Tuning an antibody against a Gluconobacter protein

The target is a carph-isopro domain-containing protein from Gluconobacter, and the sequence here may be just one domain of it. Its binding site combines helical surfaces with a proline-containing loop. The binder is an antibody Fv, made of VH and VL chains.

Target: MANNAEEIVEILGGPSKAARLVGVKPPSIMGWRYRGRIPTKRIPQIIEAAKRLDPPVHLEPNDFFQLEDVR

Starting design: VH: QVQLVQSGAEVKKPGASVKVSCKASGYTSTIDYFSWVRQAPGQGIEWMGWILFNFSRKNYAQKVQGRVTMTTDRSTSTAYMDLRSLRSDDTAVYYCARNPVVLQDDPNKRLREAVWGQGTTVTVSS VL: DVVMTQSPLSLPVTLGQPASISCRSSQSLVNSDGYTYLNWFQQRPGQSPRRLIYKASNRDSGVPDRFSGSGSGTDFTLKISRVEAEDVGFYYCMQILNSPHTFGGGTKVEIK

Here is the predicted structure of the unmutated complex.
């Protein structure tokens, strides 16, 4: 899954919303996109943050590696 | 504004399958619950399941577990519900509904708008 | 599964008079974030459902202010302050806190 970070950031609503959701500054999001992956330690933070969405979303680590793919 | 357009009416025989599509036009949030429900003639609404758009996370109602598959196509903004091994009591109007997922404090009320498709009548008869 | 129970099943009303529909859930619908995840839907004859109220008391965009939702925990009410002819149809409560998402059995509002 090349450039998985870019897909995940867009799925989270783009860099600004992803930063707000996770509680990080936008440059951190841009760093993930530059390296092409979300740091492993950030996945649990995103999962916990998703529980605070309206309505709540319950994700698991595998959801970040098993995106719907239409290839 | 977001609209959901469903595929047309279907007439099927018992044992067949049906695949109903639900195309979202306009902007779609990247985390949305796409829910499928059905309404048999003269009855209330029965929930069939949901899928998180762009994730493979899904949940199906126990009554249809094993016979239903819900998928999405990100490139066409389309959700699908495939119901197999049809029985006469599967005759219903099938609706898709988009329930947006937003930040609690997002000021843009348009992002909170829930929408429903127009319905797809599926008739299962011998 | 969270059971949603609506009453009454049928509600004949006089135009211009108030209407009140009750919904009870078998479990609290209050999430750890303090919000309540109970929605109300209207289905006019021959039409798709339309969301009226989200998070127990918030009107959706374009919903007239004669519709209001209230309640907490397990007991909820949808009120129509003055019923109009266009309000005829079915009304459903739905919880979206727990999977599976579940609906009440519906309440038919009709003009007597």
């Amino acid at each position: 899954m090349a450039n998985n970070a870019e897909e995940i950031v867009e799925i989270l609503g783009g860099p600004s919303k992803a930063a707000r959701l996770v509680g990080v500054k936008p440059p951190s999001i841009m760093g993930w996109r530059y390296r092409g992956r979300i740091p492993t330690k950030r996945i649990p933070q995103i999962i916990e943050a998703a529980k605070r969405l309206d309505p709540p979303v319950h994700l698991e680590p595998n959801d970040f590696f098993q995106l719907e793919d239409v290839r | 504004q977001v609209q959901l357009v469903q595929s047309g009416a279907e007439v099927k025989k018992p044992g067949a399958s049906v695949k109903v599509s639900c195309k979202a036009s306009g902007y779609t949030s990247t985390i949305d619950y796409f829910s499928w429900v059905r309404q048999a003639p003269g009855q209330g609404i029965e929930w069939m399941g949901w899928i998180l758009f762009n994730f493979s996370r899904k949940n199906y109602a126990q009554k249809v577990q094993g016979r239903v598959t819900m998928t999405t196509d990100r490139s066409t903004s389309t959700a699908y519900m495939d119901l197999r091994s049809l029985r006469s009591d599967d005759t219903a109007v099938y609706y898709c509904a988009r329930n947006p997922v937003v930040l609690q404090d997002d000021p843009n009320k348009r992002l909170r708008e829930a929408v429903w498709g127009q319905g797809t009548t599926v008739t299962v008869s011998s | 599964d969270v059971v949603m129970t609506q009453s009454p099943l049928s509600l004949p009303v006089t135009l211009g008079q108030p209407a009140s529909i009750s919904c009870r859930s078998s479990q609290s619908l209050v999430n750890s974030d303090g919000y309540t995840y109970l929605n109300w839907f209207q289905q006019r004859p021959g039409q798709s459902p339309r969301r009226l109220i989200y998070k127990a008391s918030n009107r959706d965009s374009g919903v007239p202010d004669r519709f209001s939702g209230s309640g907490s925990g397990t007991d909820f009410t949808l009120k129509i302050s003055r019923v109009e002819a266009e309000d005829v149809g079915f009304y459903y409560c739905m919880q979206i806190l727990n999977s599976p998402h579940t609906f009440g059995g519906g309440t038919k509002v009709e003009i007597k």

All structures and changes in binding here are predictions, not measurements. Numbering runs sequentially along each chain. Binder residues are marked VH or VL, and unmarked residues belong to the target.

At the start, VH Phe55 lies against Ile11, VH Arg57 pairs with Glu60 and Asp63, and VH Leu103 rests on Arg20 and Leu21. Both chains meet the loop from Asp54 to Val57.

The first design, VH R57V with VL S99A, is predicted to weaken binding. VH Val57 trades the arginine's salt bridges for packing against Ile11, Leu59 and Asp63, while VL Ala99 gains contact with His58. The antibody also shifts on the target, so the cause is hard to place. Neither substitution is kept.

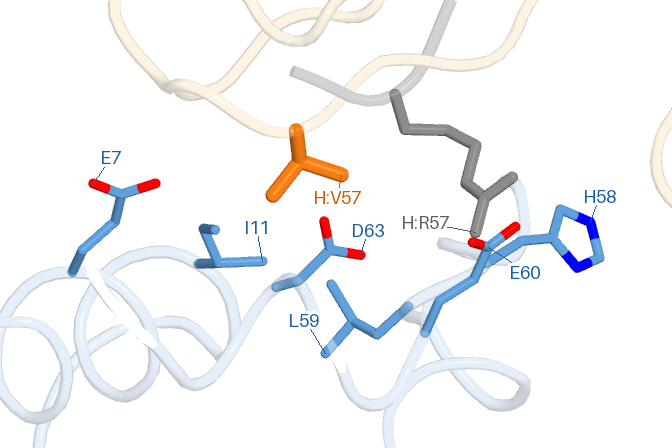
VH R57V near Ile11, Leu59, Glu60 and Asp63, with the old side chain gray, the new one orange and target residues blue. The close-ups each come from a single predicted structure, whose polar contacts are dashed; only those that persist from model to model count as bonds in the text.

Combining VH I31V, VH L103F and VL S99A destabilizes the modelled complex. VH Phe103 adds Lys17 and Leu53 to the leucine's contacts, while the shorter VH Val31 keeps Ile11 but loses target Val57. VL Ala99 only grazes His58, and the antibody shifts again. The starting design stays.

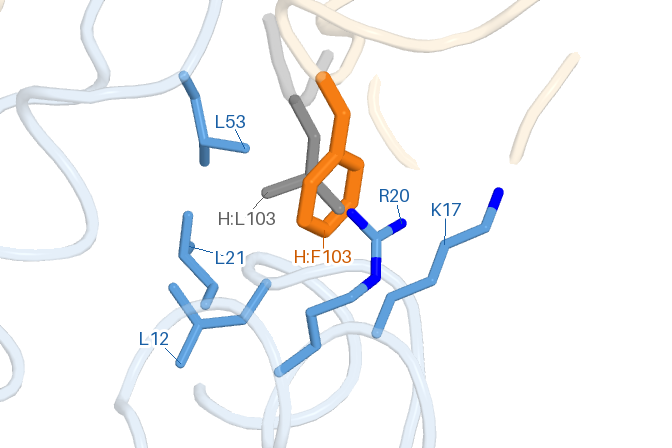
VH L103F beside Lys17, Arg20, Leu21 and Leu53.

The binder next takes VH I31V, VH L103F and VL P100Q, and predicted binding improves. The VH substitutions make the same contacts as before, and a shift brings VH Phe55 onto Glu7 and Glu10. VL position 100 has no lasting target contact as either residue. The contrast with the previous design suggests that VL Gln100 helps indirectly, that VL Ala99 hurts, or both. This becomes the best design so far.

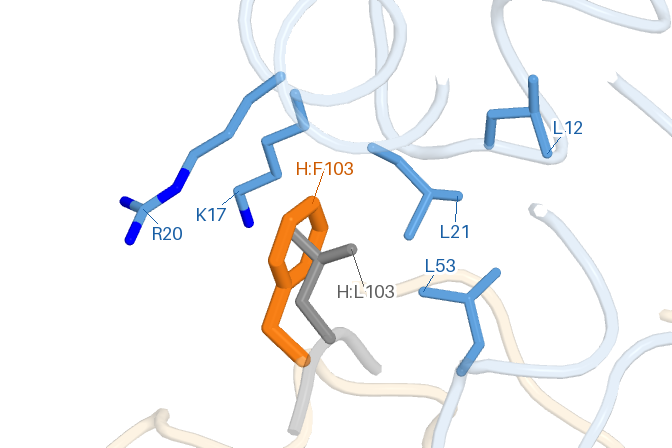
VH L103F among Leu12, Lys17, Arg20, Leu21 and Leu53.

With VH R57N and VH Q104N, the binder is expected to bind about as tightly as the best design so far. VH Asn57 replaces the salt bridges with a hydrogen bond to Asp63, and VH Asn104 preserves the glutamine's contacts with Arg52 and Asp54. The charge pairing therefore looks dispensable. Neither substitution is adopted.

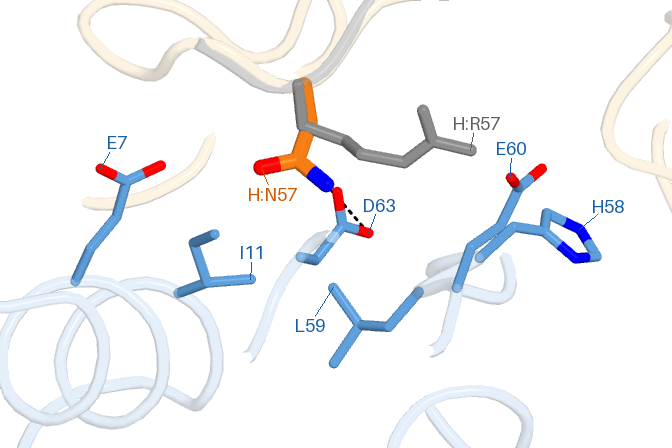
VH R57N near His58, Glu60 and Asp63.

VH V31P with VL Y54D is predicted to leave binding essentially unchanged. Proline sits against Ile11 as valine does. VL Asp54 puts a negative charge near the target's own Asp54, which loses its salt bridge to VH Arg112. New contacts from VH Tyr33 and VH Trp50 to the target loop may compensate. The pair is set aside.

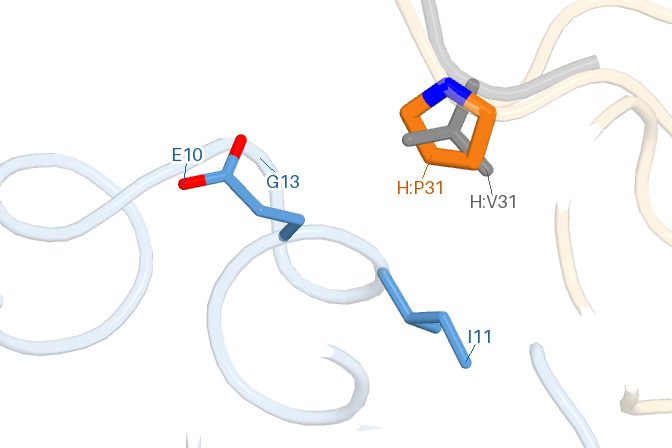
VH V31P beside Glu10, Ile11 and Gly13.

The computed outcome of VH Y33T and VH F103L is a less stable complex. Threonine loses the tyrosine's packing on Pro55 and its hydrogen bond to the Pro56 backbone. Leucine holds Lys17 and Leu21 but lets go of Arg20 and Leu53. Either loss of reach could matter, and both aromatic residues stay.

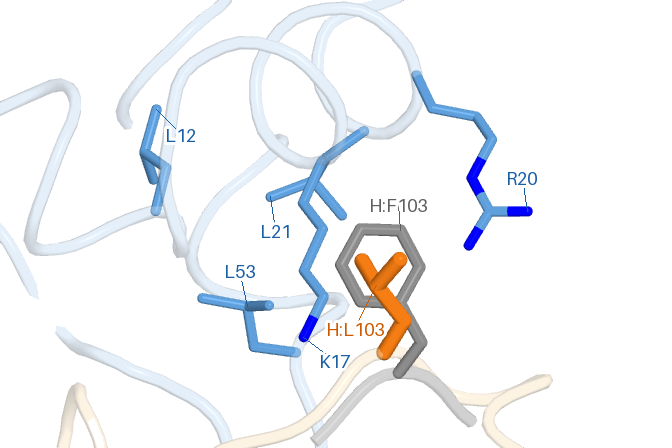
VH F103L near Lys17, Arg20, Leu21 and Leu53.

Another design introduces VH P100H, VH V101H and VL S99L, and predicted binding is severely impaired. Beforehand, VH Val101 nestles against Leu53 and target Val57, VH Pro100 skims Asp54 and Pro55, and VL Ser99 meets His58. Larger side chains may crowd this loop, but the complex is too uncertain to read new contacts from. All are dropped.

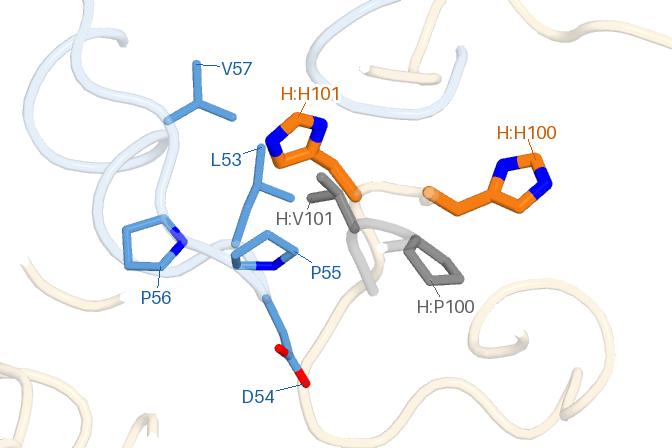
VH V101H and VH P100H by the target stretch from Leu53 to Val57.

With VH F55N, VH F103H and VL I96F, the binder is expected to bind far less tightly. Polar groups replace the phenyl rings that cover Ile11 and Leu21, and a bulky ring replaces the isoleucine on Pro55. Losing hydrophobic cover is a plausible cost, though no reliable arrangement emerges to show it. The design is discarded.

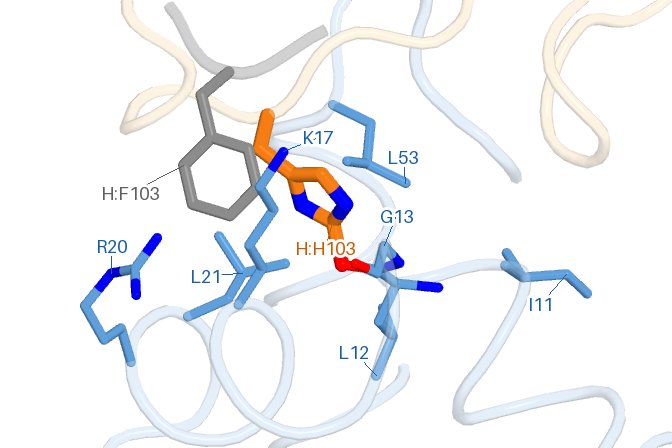
VH F103H beside Lys17, Arg20, Leu21 and Leu53.

VH Y33R, VH L52F and VL K55R are together predicted to weaken binding greatly. VH Arg33 only brushes Pro55 and Pro56, losing the tyrosine's packing and hydrogen bond, and VH Phe52 gives up the leucine's contact with Ile11. VL Arg55 preserves the salt bridge to Asp54, so the VH substitutions seem the likelier causes. None is kept.

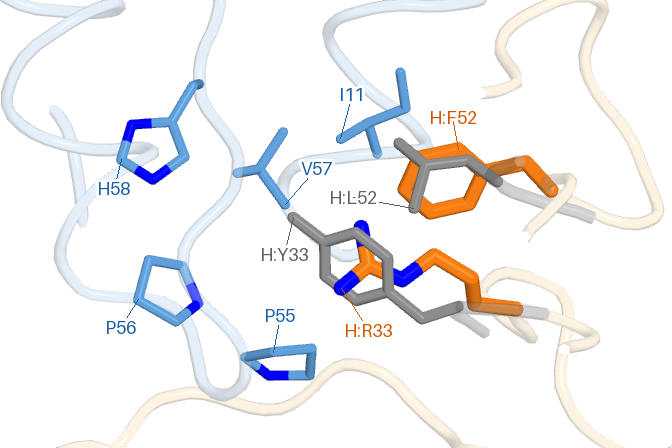
VH Y33R and VH L52F near Ile11, Pro55, Pro56 and target Val57.

Pairing VL Y37H with VL N98Q stabilizes the modelled complex. Their own contacts do not explain why: histidine rests on Pro56 as tyrosine does, and glutamine, like asparagine, hardly reaches His58. The benefit may be indirect, since VH Tyr33 now packs against Pro56 and target Val57 and hydrogen bonds to the His58 backbone, while VL Leu97 loses its bond to His58. Both substitutions carry forward.

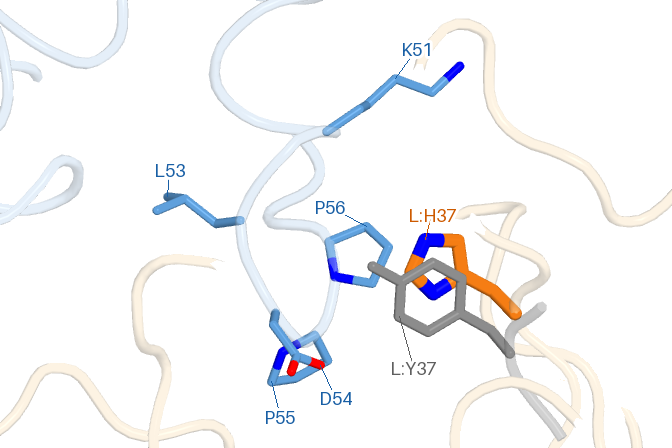
VL Y37H beside Asp54, Pro55 and Pro56.

The binder then takes VH R57V, VH N99T and VL H101Y, and predicted binding is enhanced. VH Val57 gives up the salt bridges and a hydrogen bond but adds Ile11 to its contacts with Leu59 and Asp63. VH Thr99 gains packing on Pro55, while VL Tyr101 loses the histidine's hydrogen bond to His58. Nonpolar packing may outweigh the polar losses, although VH R57V also appears in the first design, so its companions seem to matter. This is now the best design so far.

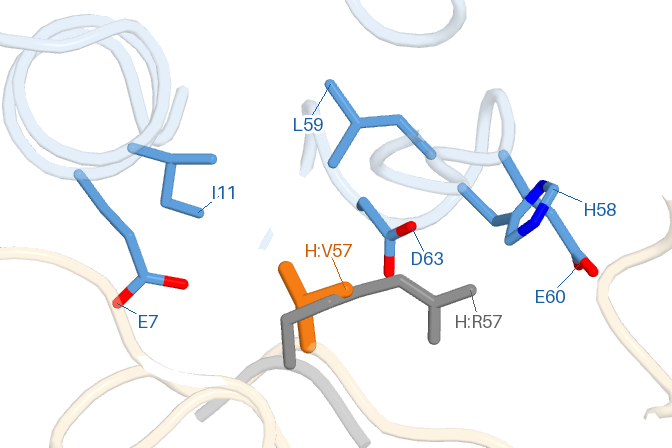
VH R57V among Ile11, His58, Leu59, Glu60 and Asp63.

With VH S56R, VL H37W and VL Y54Q, the binder is expected to bind about as tightly. VH Arg56 adds a salt bridge to Glu7 and a hydrogen bond to Asn4, and VL Trp37 spreads from Pro56 onto Asp54 and Pro55. VL Gln54 remains peripheral. The extra contacts bring no clear gain, perhaps because ordering large side chains has a cost, and the design is set aside.

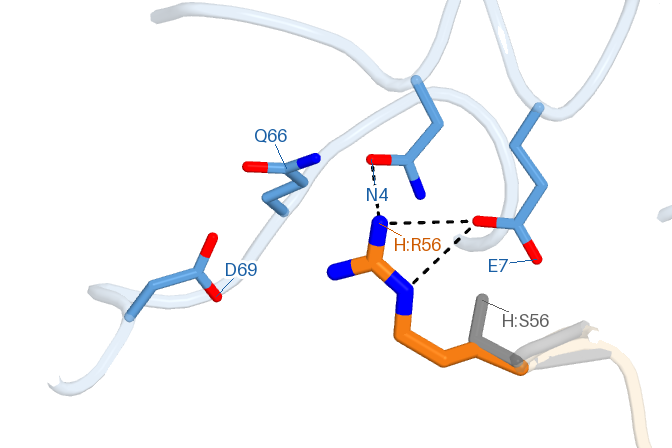
VH S56R near Asn4, Glu7 and Gln66.

VH S56G, VL S32F and VL S99V are predicted to weaken binding. Glycine keeps the backbone hydrogen bond to Glu7 but loses the side-chain one, and phenylalanine cannot replace the serine's bond to Glu48. VL Val99 still meets His58. The missing hydroxyls facing those glutamates are a reasonable explanation, and the serines stay.

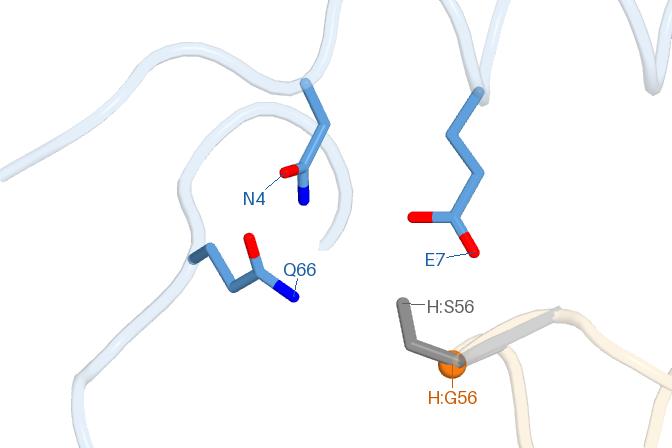
VH S56G beside Asn4, Glu7 and Gln66.

The computed outcome of VH S56D, VH F103I and VL N31D is a destabilized complex. VH Asp56 loses the serine's bonds to Glu7, possibly through charge repulsion. VL Asp31 lacks the amide that donates a hydrogen bond to the Lys51 backbone. VH Ile103 leaves Leu21 and only skims Lys17 and Leu53. Any of these could contribute, and none is retained.

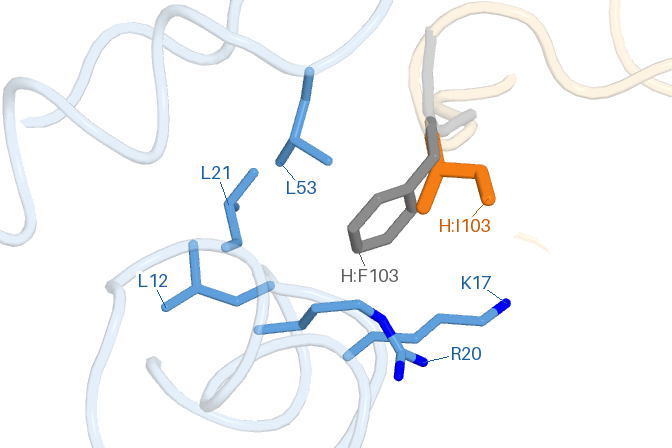
VH F103I near Lys17, Leu21 and Leu53.

When the binder takes VH F103I, VL N31E and VL Q98Y, predicted binding falls sharply. Isoleucine keeps only Lys17 of the ring's partners. VL Glu31 loses the bond to Lys51 and brings its negative charge close to Glu48, while VL Tyr98 stays at the fringe of His58. VH Tyr33 also loses its bond to His58. Repulsion may compound the poorer packing, and the design is dropped.

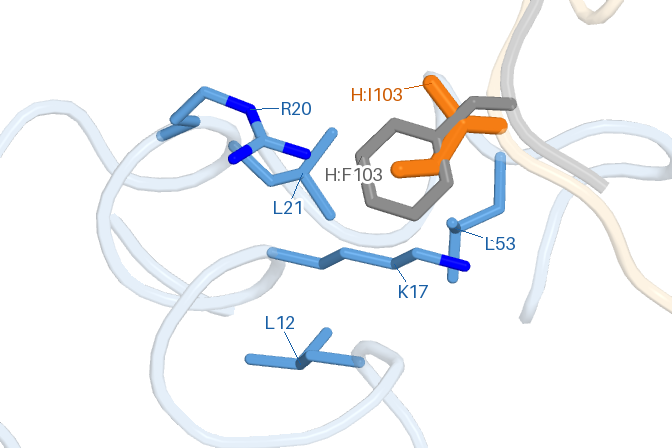
VH F103I among Leu12, Lys17, Arg20, Leu21 and Leu53.

With VH L52T and VH V57S, the binder is expected to bind much less tightly. Both smaller, more polar residues lose Ile11, and the serine also loses Leu59. Nearby, VH Ser56 no longer bonds to Glu7, suggesting that hydrophobic packing holds this antibody loop in place. Neither substitution is kept.

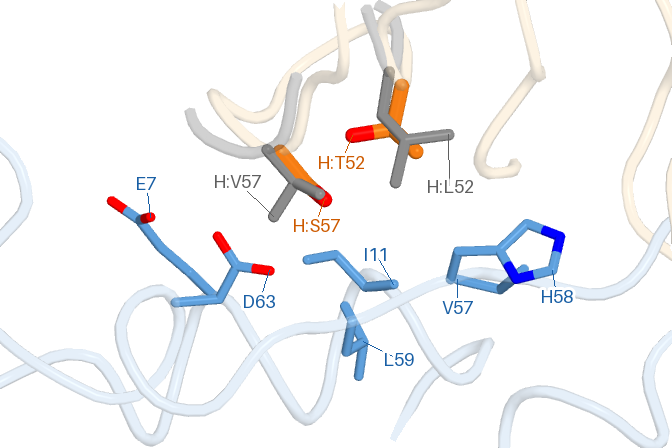
VH V57S and VH L52T near Glu7, Ile11, Leu59 and Asp63.

The best design overall carries I31V, R57V, N99T and L103F in VH, and Y37H, N98Q, P100Q and H101Y in VL. It is predicted to bind far better than the starting design, with a confidently modelled interface.

Final design: VH: QVQLVQSGAEVKKPGASVKVSCKASGYTSTVDYFSWVRQAPGQGIEWMGWILFNFSVKNYAQKVQGRVTMTTDRSTSTAYMDLRSLRSDDTAVYYCARTPVVFQDDPNKRLREAVWGQGTTVTVSS VL: DVVMTQSPLSLPVTLGQPASISCRSSQSLVNSDGYTHLNWFQQRPGQSPRRLIYKASNRDSGVPDRFSGSGSGTDFTLKISRVEAEDVGFYYCMQILQSQYTFGGGTKVEIK

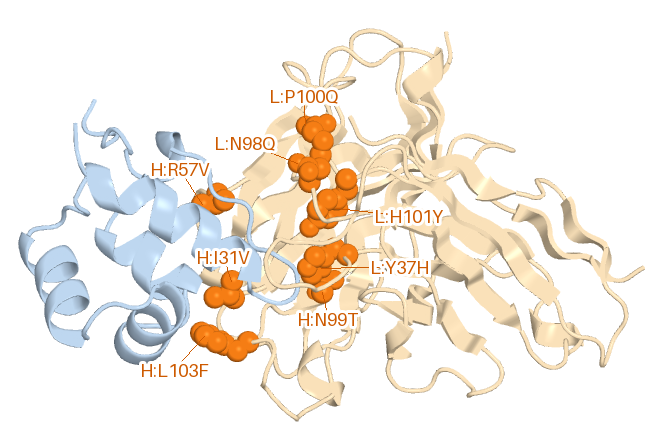
The final complex, with the target pale blue, the binder pale orange and side chains that differ from the start as orange spheres.

Because the substitutions come in groups, lessons about single positions are inferences. The predictions favor hydrophobic cover for Ile11, supplied by VH Val31, VH Leu52, VH Phe55 and VH Val57, and a phenyl ring at VH 103 spanning Lys17, Leu21 and Leu53. Along the target loop, they favor VH Tyr33 for both packing and backbone hydrogen bonds, compact residues at VH 99 to 101, and a positive charge at VL 55 facing Asp54.

Around that core, they favor small, neutral hydrogen bond donors: VH Ser56 for Glu7, VL Ser32 for Glu48 and VL Asn31 for the Lys51 backbone. Extra bulk or salt bridges do not reliably improve predicted binding. The changes to avoid are stripping the nonpolar cover from Ile11, replacing the aromatic residues at VH 33 and VH 103, crowding the target loop, and placing acidic side chains near Glu7 or Glu48.